The starting design was a helical minibinder of 89 residues, with no reliably modelled position on its target, a protein-tyrosine phosphatase from Propionispira. None of these binders was made or assayed, and all structures and outcomes are computed predictions.

Starting design: MSEEEFAEKVFRILDLLERAVERSSSEAAKEYFEDQYEFYRALAGLQDEEFARAFAQFVRALLEMLERSGDVDRELLERAEEALEEFLQ

Target: MRKVLFVCTGNTCRSPMAAVVLQDKVKAECLTNEIYVSSAGLAAVPGSPAADNACAAVASLGLSLGSHKATALSMNMIEAADLVFTMTRQHRDAILRALPTAGRKVFTLTEYVEAAEEEITDPYGGDLSSYHNCLLLLKKNIDKAWPMIRALV

Each candidate was built from the best design so far, the incumbent, and compared with it. Mutated positions always belong to the binder.

The first candidate combined D to S at position 35 and A to L at position 42, both in helix 2, with E to T at position 50 in helix 3. The original residues had no assignable contacts. The candidate was a poorer predicted binder. Its placement was also uncertain, and no single mutation could be blamed.

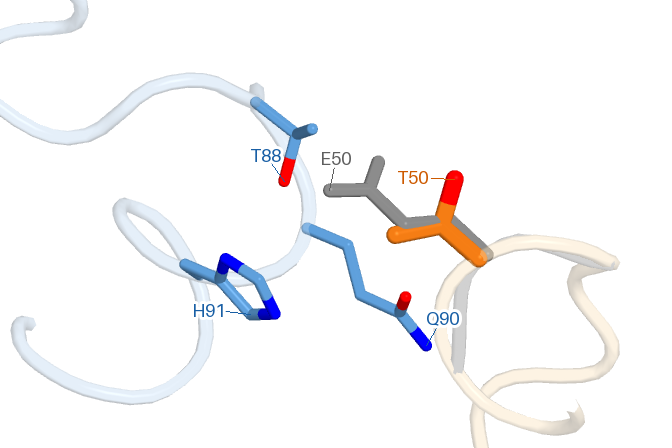
E to T at position 50 near target T88, Q90 and H91, with the old binder laid onto the new pose, the old side chain gray, the new orange and target residues blue. These views use one predicted model apiece and draw its polar contacts as dashes; some don't hold up in repeat predictions, and the text doesn't count them.

Next came F to Y at position 39, in helix 2, where the phenylalanine's partners were unknown. Predicted binding was weaker. With the binder still unsettled, the added hydroxyl's effect could not be traced.

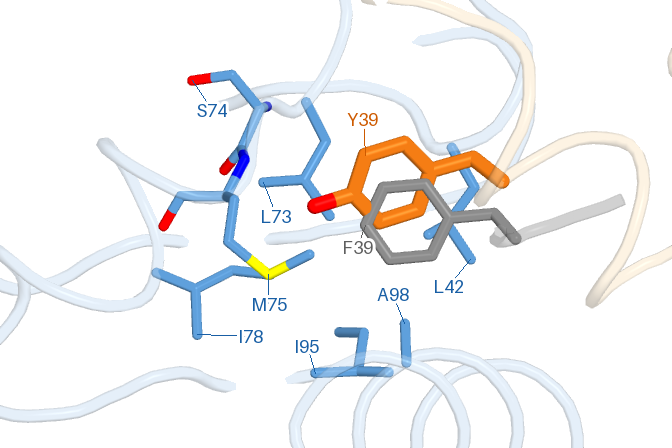
F to Y at position 39, among target L42, L73, M75 and I95.

F to M at position 39 exchanged the same ring for a flexible hydrophobic chain. This candidate was inferior by the score, again without dependable contacts to explain why.

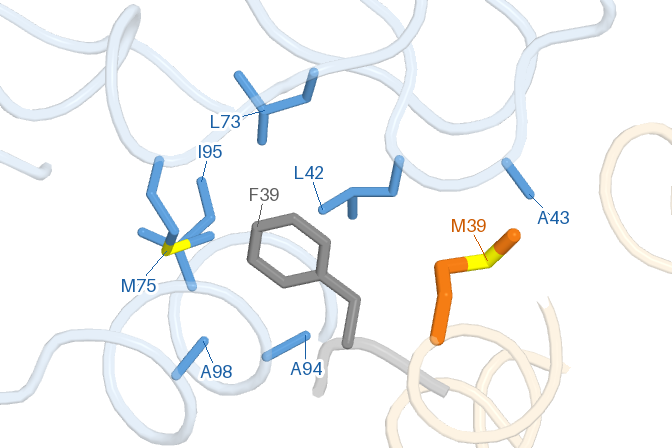
F to M at position 39, with target L42, L73, M75 and A94.

A to H at position 54 enlarged a helix 3 residue whose surroundings were undefined. The design was predicted to bind more weakly, and where the histidine lay against the target remained unclear.

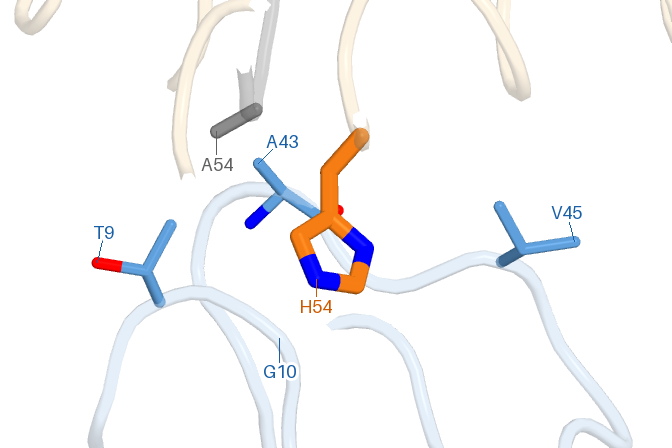
A to H at position 54, near target T9, G10, A43 and V45.

D to Q at position 48 removed the charge from a loop residue with no known partners. It gave a poorer predicted binder, likewise without a trustworthy placement, so the starting design remained the incumbent.

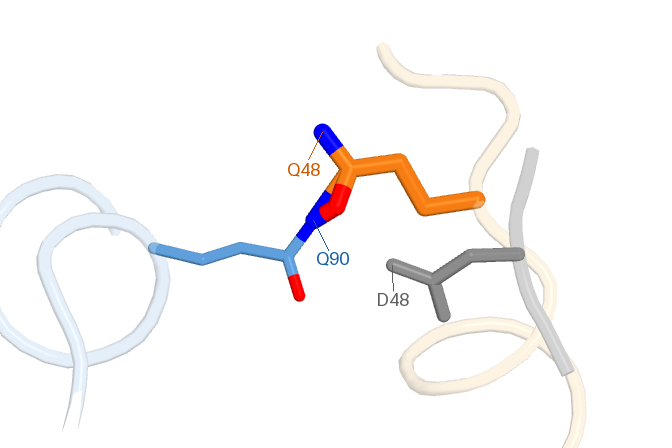
D to Q at position 48, near target Q90.

Y to V at position 40 replaced a large helix 2 aromatic, its contacts undetermined, with a small branched side chain. Predicted binding was stronger, and the mutation was kept. The binder now had a defined position, with V40 just grazing target L42 and A43. Since valine made so little contact, the gain may have come from removing bulk that obstructed docking.

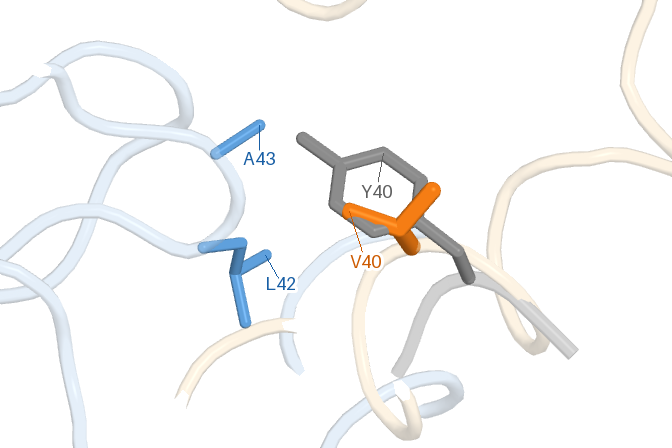
Y to V at position 40, beside target L42 and A43.

On this new incumbent, Q to G at position 57 removed a helix 3 side chain that only brushed target V45. The candidate was predicted to bind far more tightly and was carried forward. G57 had equally faint contact with target V45, so no new interaction explained the gain. Glycine usually destabilizes helices, but here it may have let the helix sit closer to the target loop.

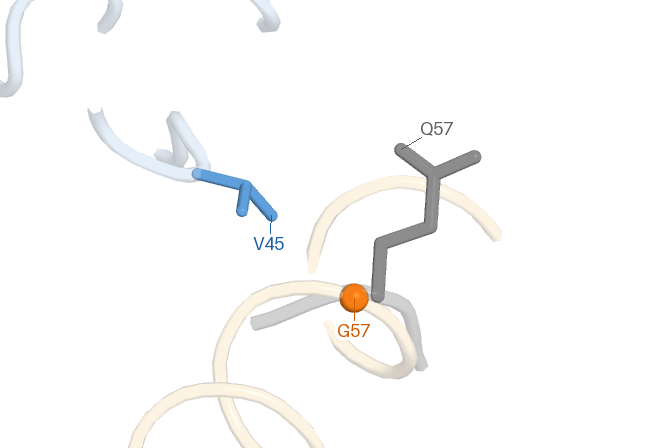
Q to G at position 57, beside target V45.

E to D at position 50 shortened an acidic side chain. The glutamate had formed a salt bridge with target R14, hydrogen-bonded to target T9, and packed against both T9 and the target's similarly charged D122. The candidate was inferior by the score. D50 retained all these interactions, leaving the loss unexplained, though its shorter reach may have worsened their geometry.

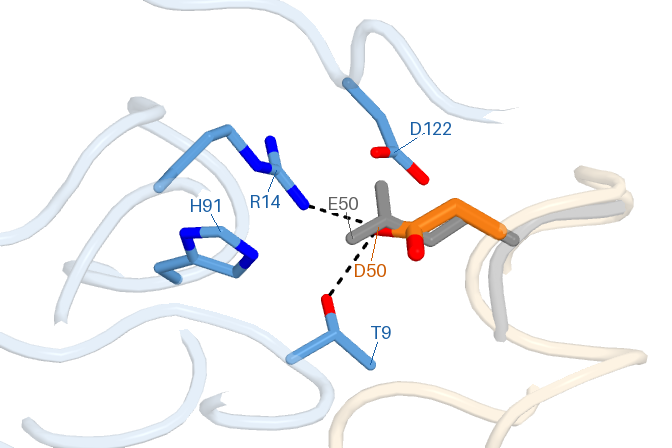
E to D at position 50, with target T9, R14, H91 and D122.

F to W at position 39 enlarged a ring that nestled in a mostly hydrophobic patch formed by target L42, L73, S74, M75, I78, I95 and A98. Predicted binding was far weaker, and the binder could no longer be placed reliably. The larger indole perhaps did not fit as this incumbent's helix presented it.

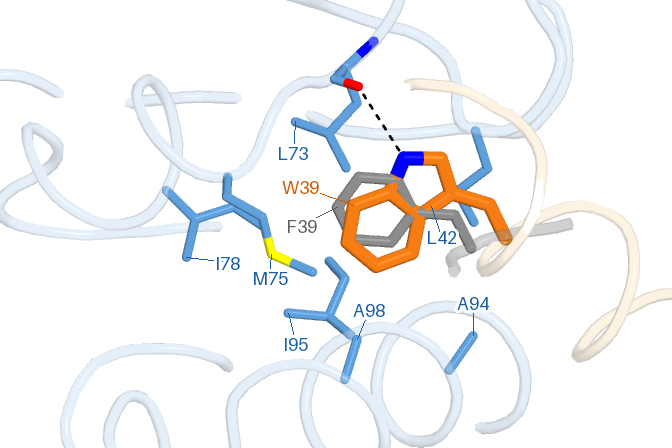
F to W at position 39, among target L42, L73, M75, I78 and I95.

L to F at position 43 altered a helix 2 residue resting against target L42 and A94. The result was a much poorer predicted binder. F43 kept target A94 but exchanged L42 for Q90 and H91, while binder Q36 lost its hydrogen bond to the backbone of target G41. The rigid ring probably nudged the helix out of position.

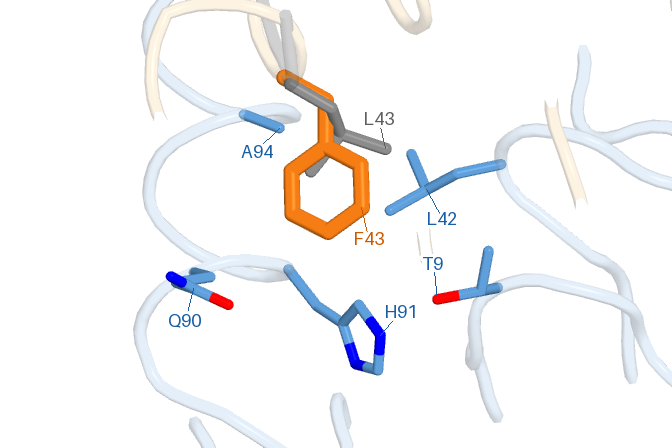
L to F at position 43, with target L42, Q90, H91 and A94.

F to Y at position 39 was then revisited, this time with the phenylalanine seated in the hydrophobic patch. The candidate was predicted to bind more weakly. Y39 still met target L42, L73, I78 and A98, but lost S74, M75 and I95. Its hydroxyl gained no hydrogen bond to the target, which likely made it costly among nonpolar side chains.

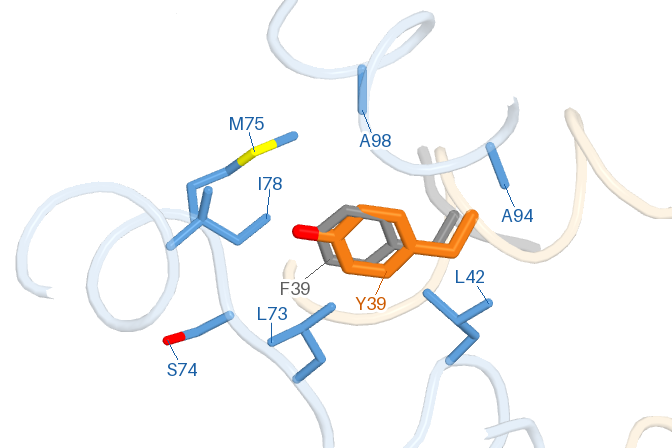
F to Y at position 39, with target L42, L73, S74, M75 and I78.

V to N at position 40 put a polar amide where valine had lightly met target L42 and A43. This was far inferior by the score. N40 made the same marginal contacts, but binder F39 lost its packing with target S74 and I95, and binder A42 with target R97. Asparagine suits helices and nonpolar surroundings poorly, and may have unsettled helix 2.

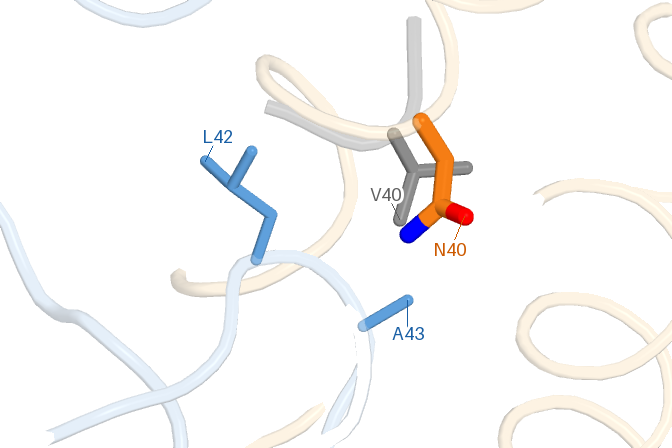
V to N at position 40, beside target L42 and A43.

F to Y at position 58 added a hydroxyl to a helix 3 residue that only skimmed target V45. Predicted binding became much weaker. Y58 still skimmed that residue, while binder Q36 lost a hydrogen bond to the backbone of target L42. This suggested an indirect effect, perhaps through packing between the binder's helices.

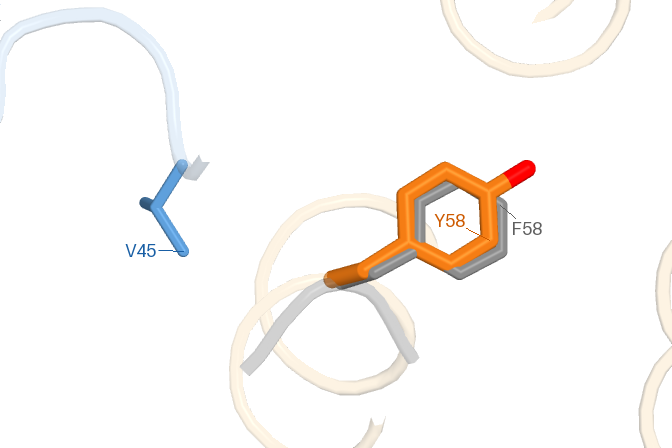
F to Y at position 58, beside target V45.

The incumbent, still carrying only V40 and G57 as changes, next received E to R at position 34, E to P at position 38 and F to W at position 39, all in helix 2. E34 had no persistent target contact, E38 lay against target M75, and F39 occupied the hydrophobic patch. The combination was a better predicted binder and became the incumbent.

R34 found no lasting partner, and P38 still lay against target M75. W39 kept the patch contacts except target S74 and added a hydrogen bond to the backbone of target L73, presumably through its indole NH. Tryptophan alone had been strongly disfavored on the same incumbent, so its effect apparently depended on one or both accompanying mutations. Proline might have bent the helix to accommodate it, but neither companion was tried alone.

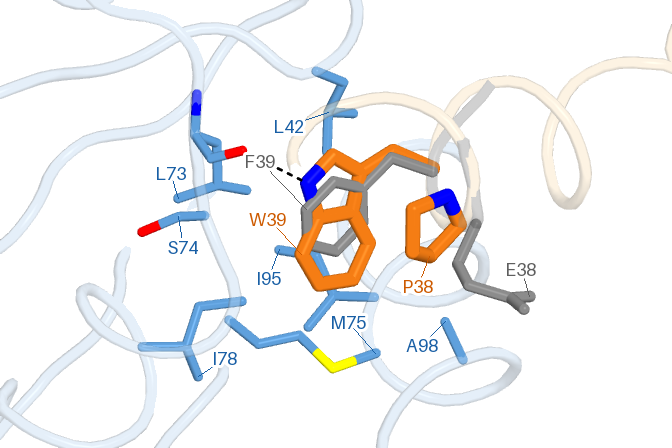
F to W at position 39 and E to P at position 38, with target L42, L73, M75 and I95.

E to K at position 50 reversed the charge of the residue that engaged target T9, R14 and D122. The design was predicted to bind far more weakly and lost its defined placement. Repulsion from target R14 plausibly outweighed any attraction to target D122.

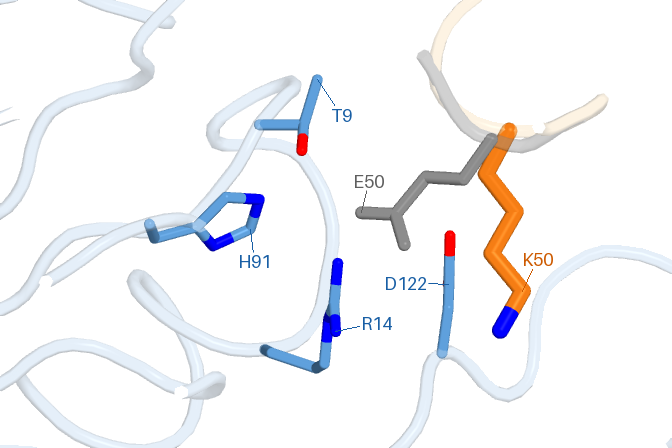
E to K at position 50, with target T9, R14, H91 and D122.

E to A at position 50 removed the carboxylate that paired with target R14 and T9. Predicted binding was weaker. A50 touched only target D122, and binder A54 gained contact with target A43, which apparently did not repay the lost salt bridge and hydrogen bond.

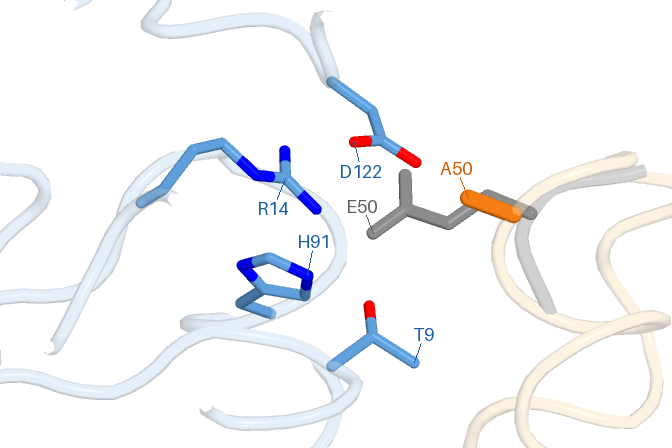
E to A at position 50, with target T9, R14, H91 and D122.

The best design overall carried R34, P38, W39, V40 and G57. It had a confidently modelled interface and was predicted to bind far more tightly than the start.

Final design: MSEEEFAEKVFRILDLLERAVERSSSEAAKEYFRDQYPWVRALAGLQDEEFARAFAGFVRALLEMLERSGDVDRELLERAEEALEEFLQ

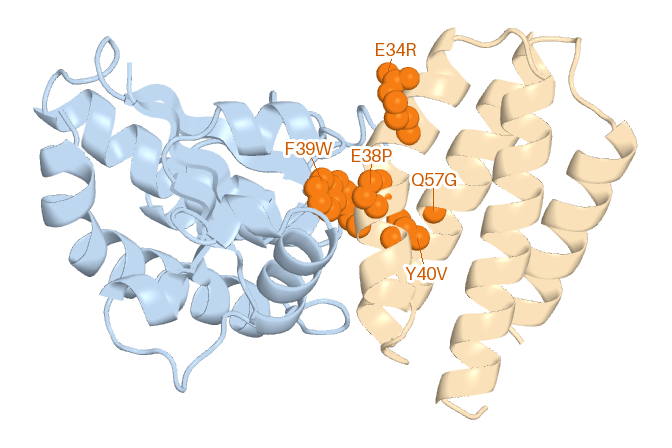
The final complex, with the target pale blue, the binder pale orange and side chains that differ from the start as orange spheres.

Against this target, the predictions favored an aromatic anchor at binder position 39, in the hydrophobic patch around target L42, L73, M75 and I95. Phenylalanine was preferred to tyrosine or methionine, and tryptophan was favored only alongside R34 and P38. Nearby, binder A42 and L43 packed against target A94, while binder Y32 and Q36 hydrogen-bonded to the backbone of target loops. A charged site paired binder E50 with target R14 and T9, and binder R53 with target D122. The roles of binder Y32, Q36 and R53 rested on modelled contacts alone, since they were never mutated.

The predictions also favored small residues where the binder only grazed the target loop from L42 to V45: valine at binder position 40 and glycine at 57. They disfavored asparagine at 40, phenylalanine at 43, tyrosine at 58, and shortening, removing or, above all, reversing the acidic side chain at 50.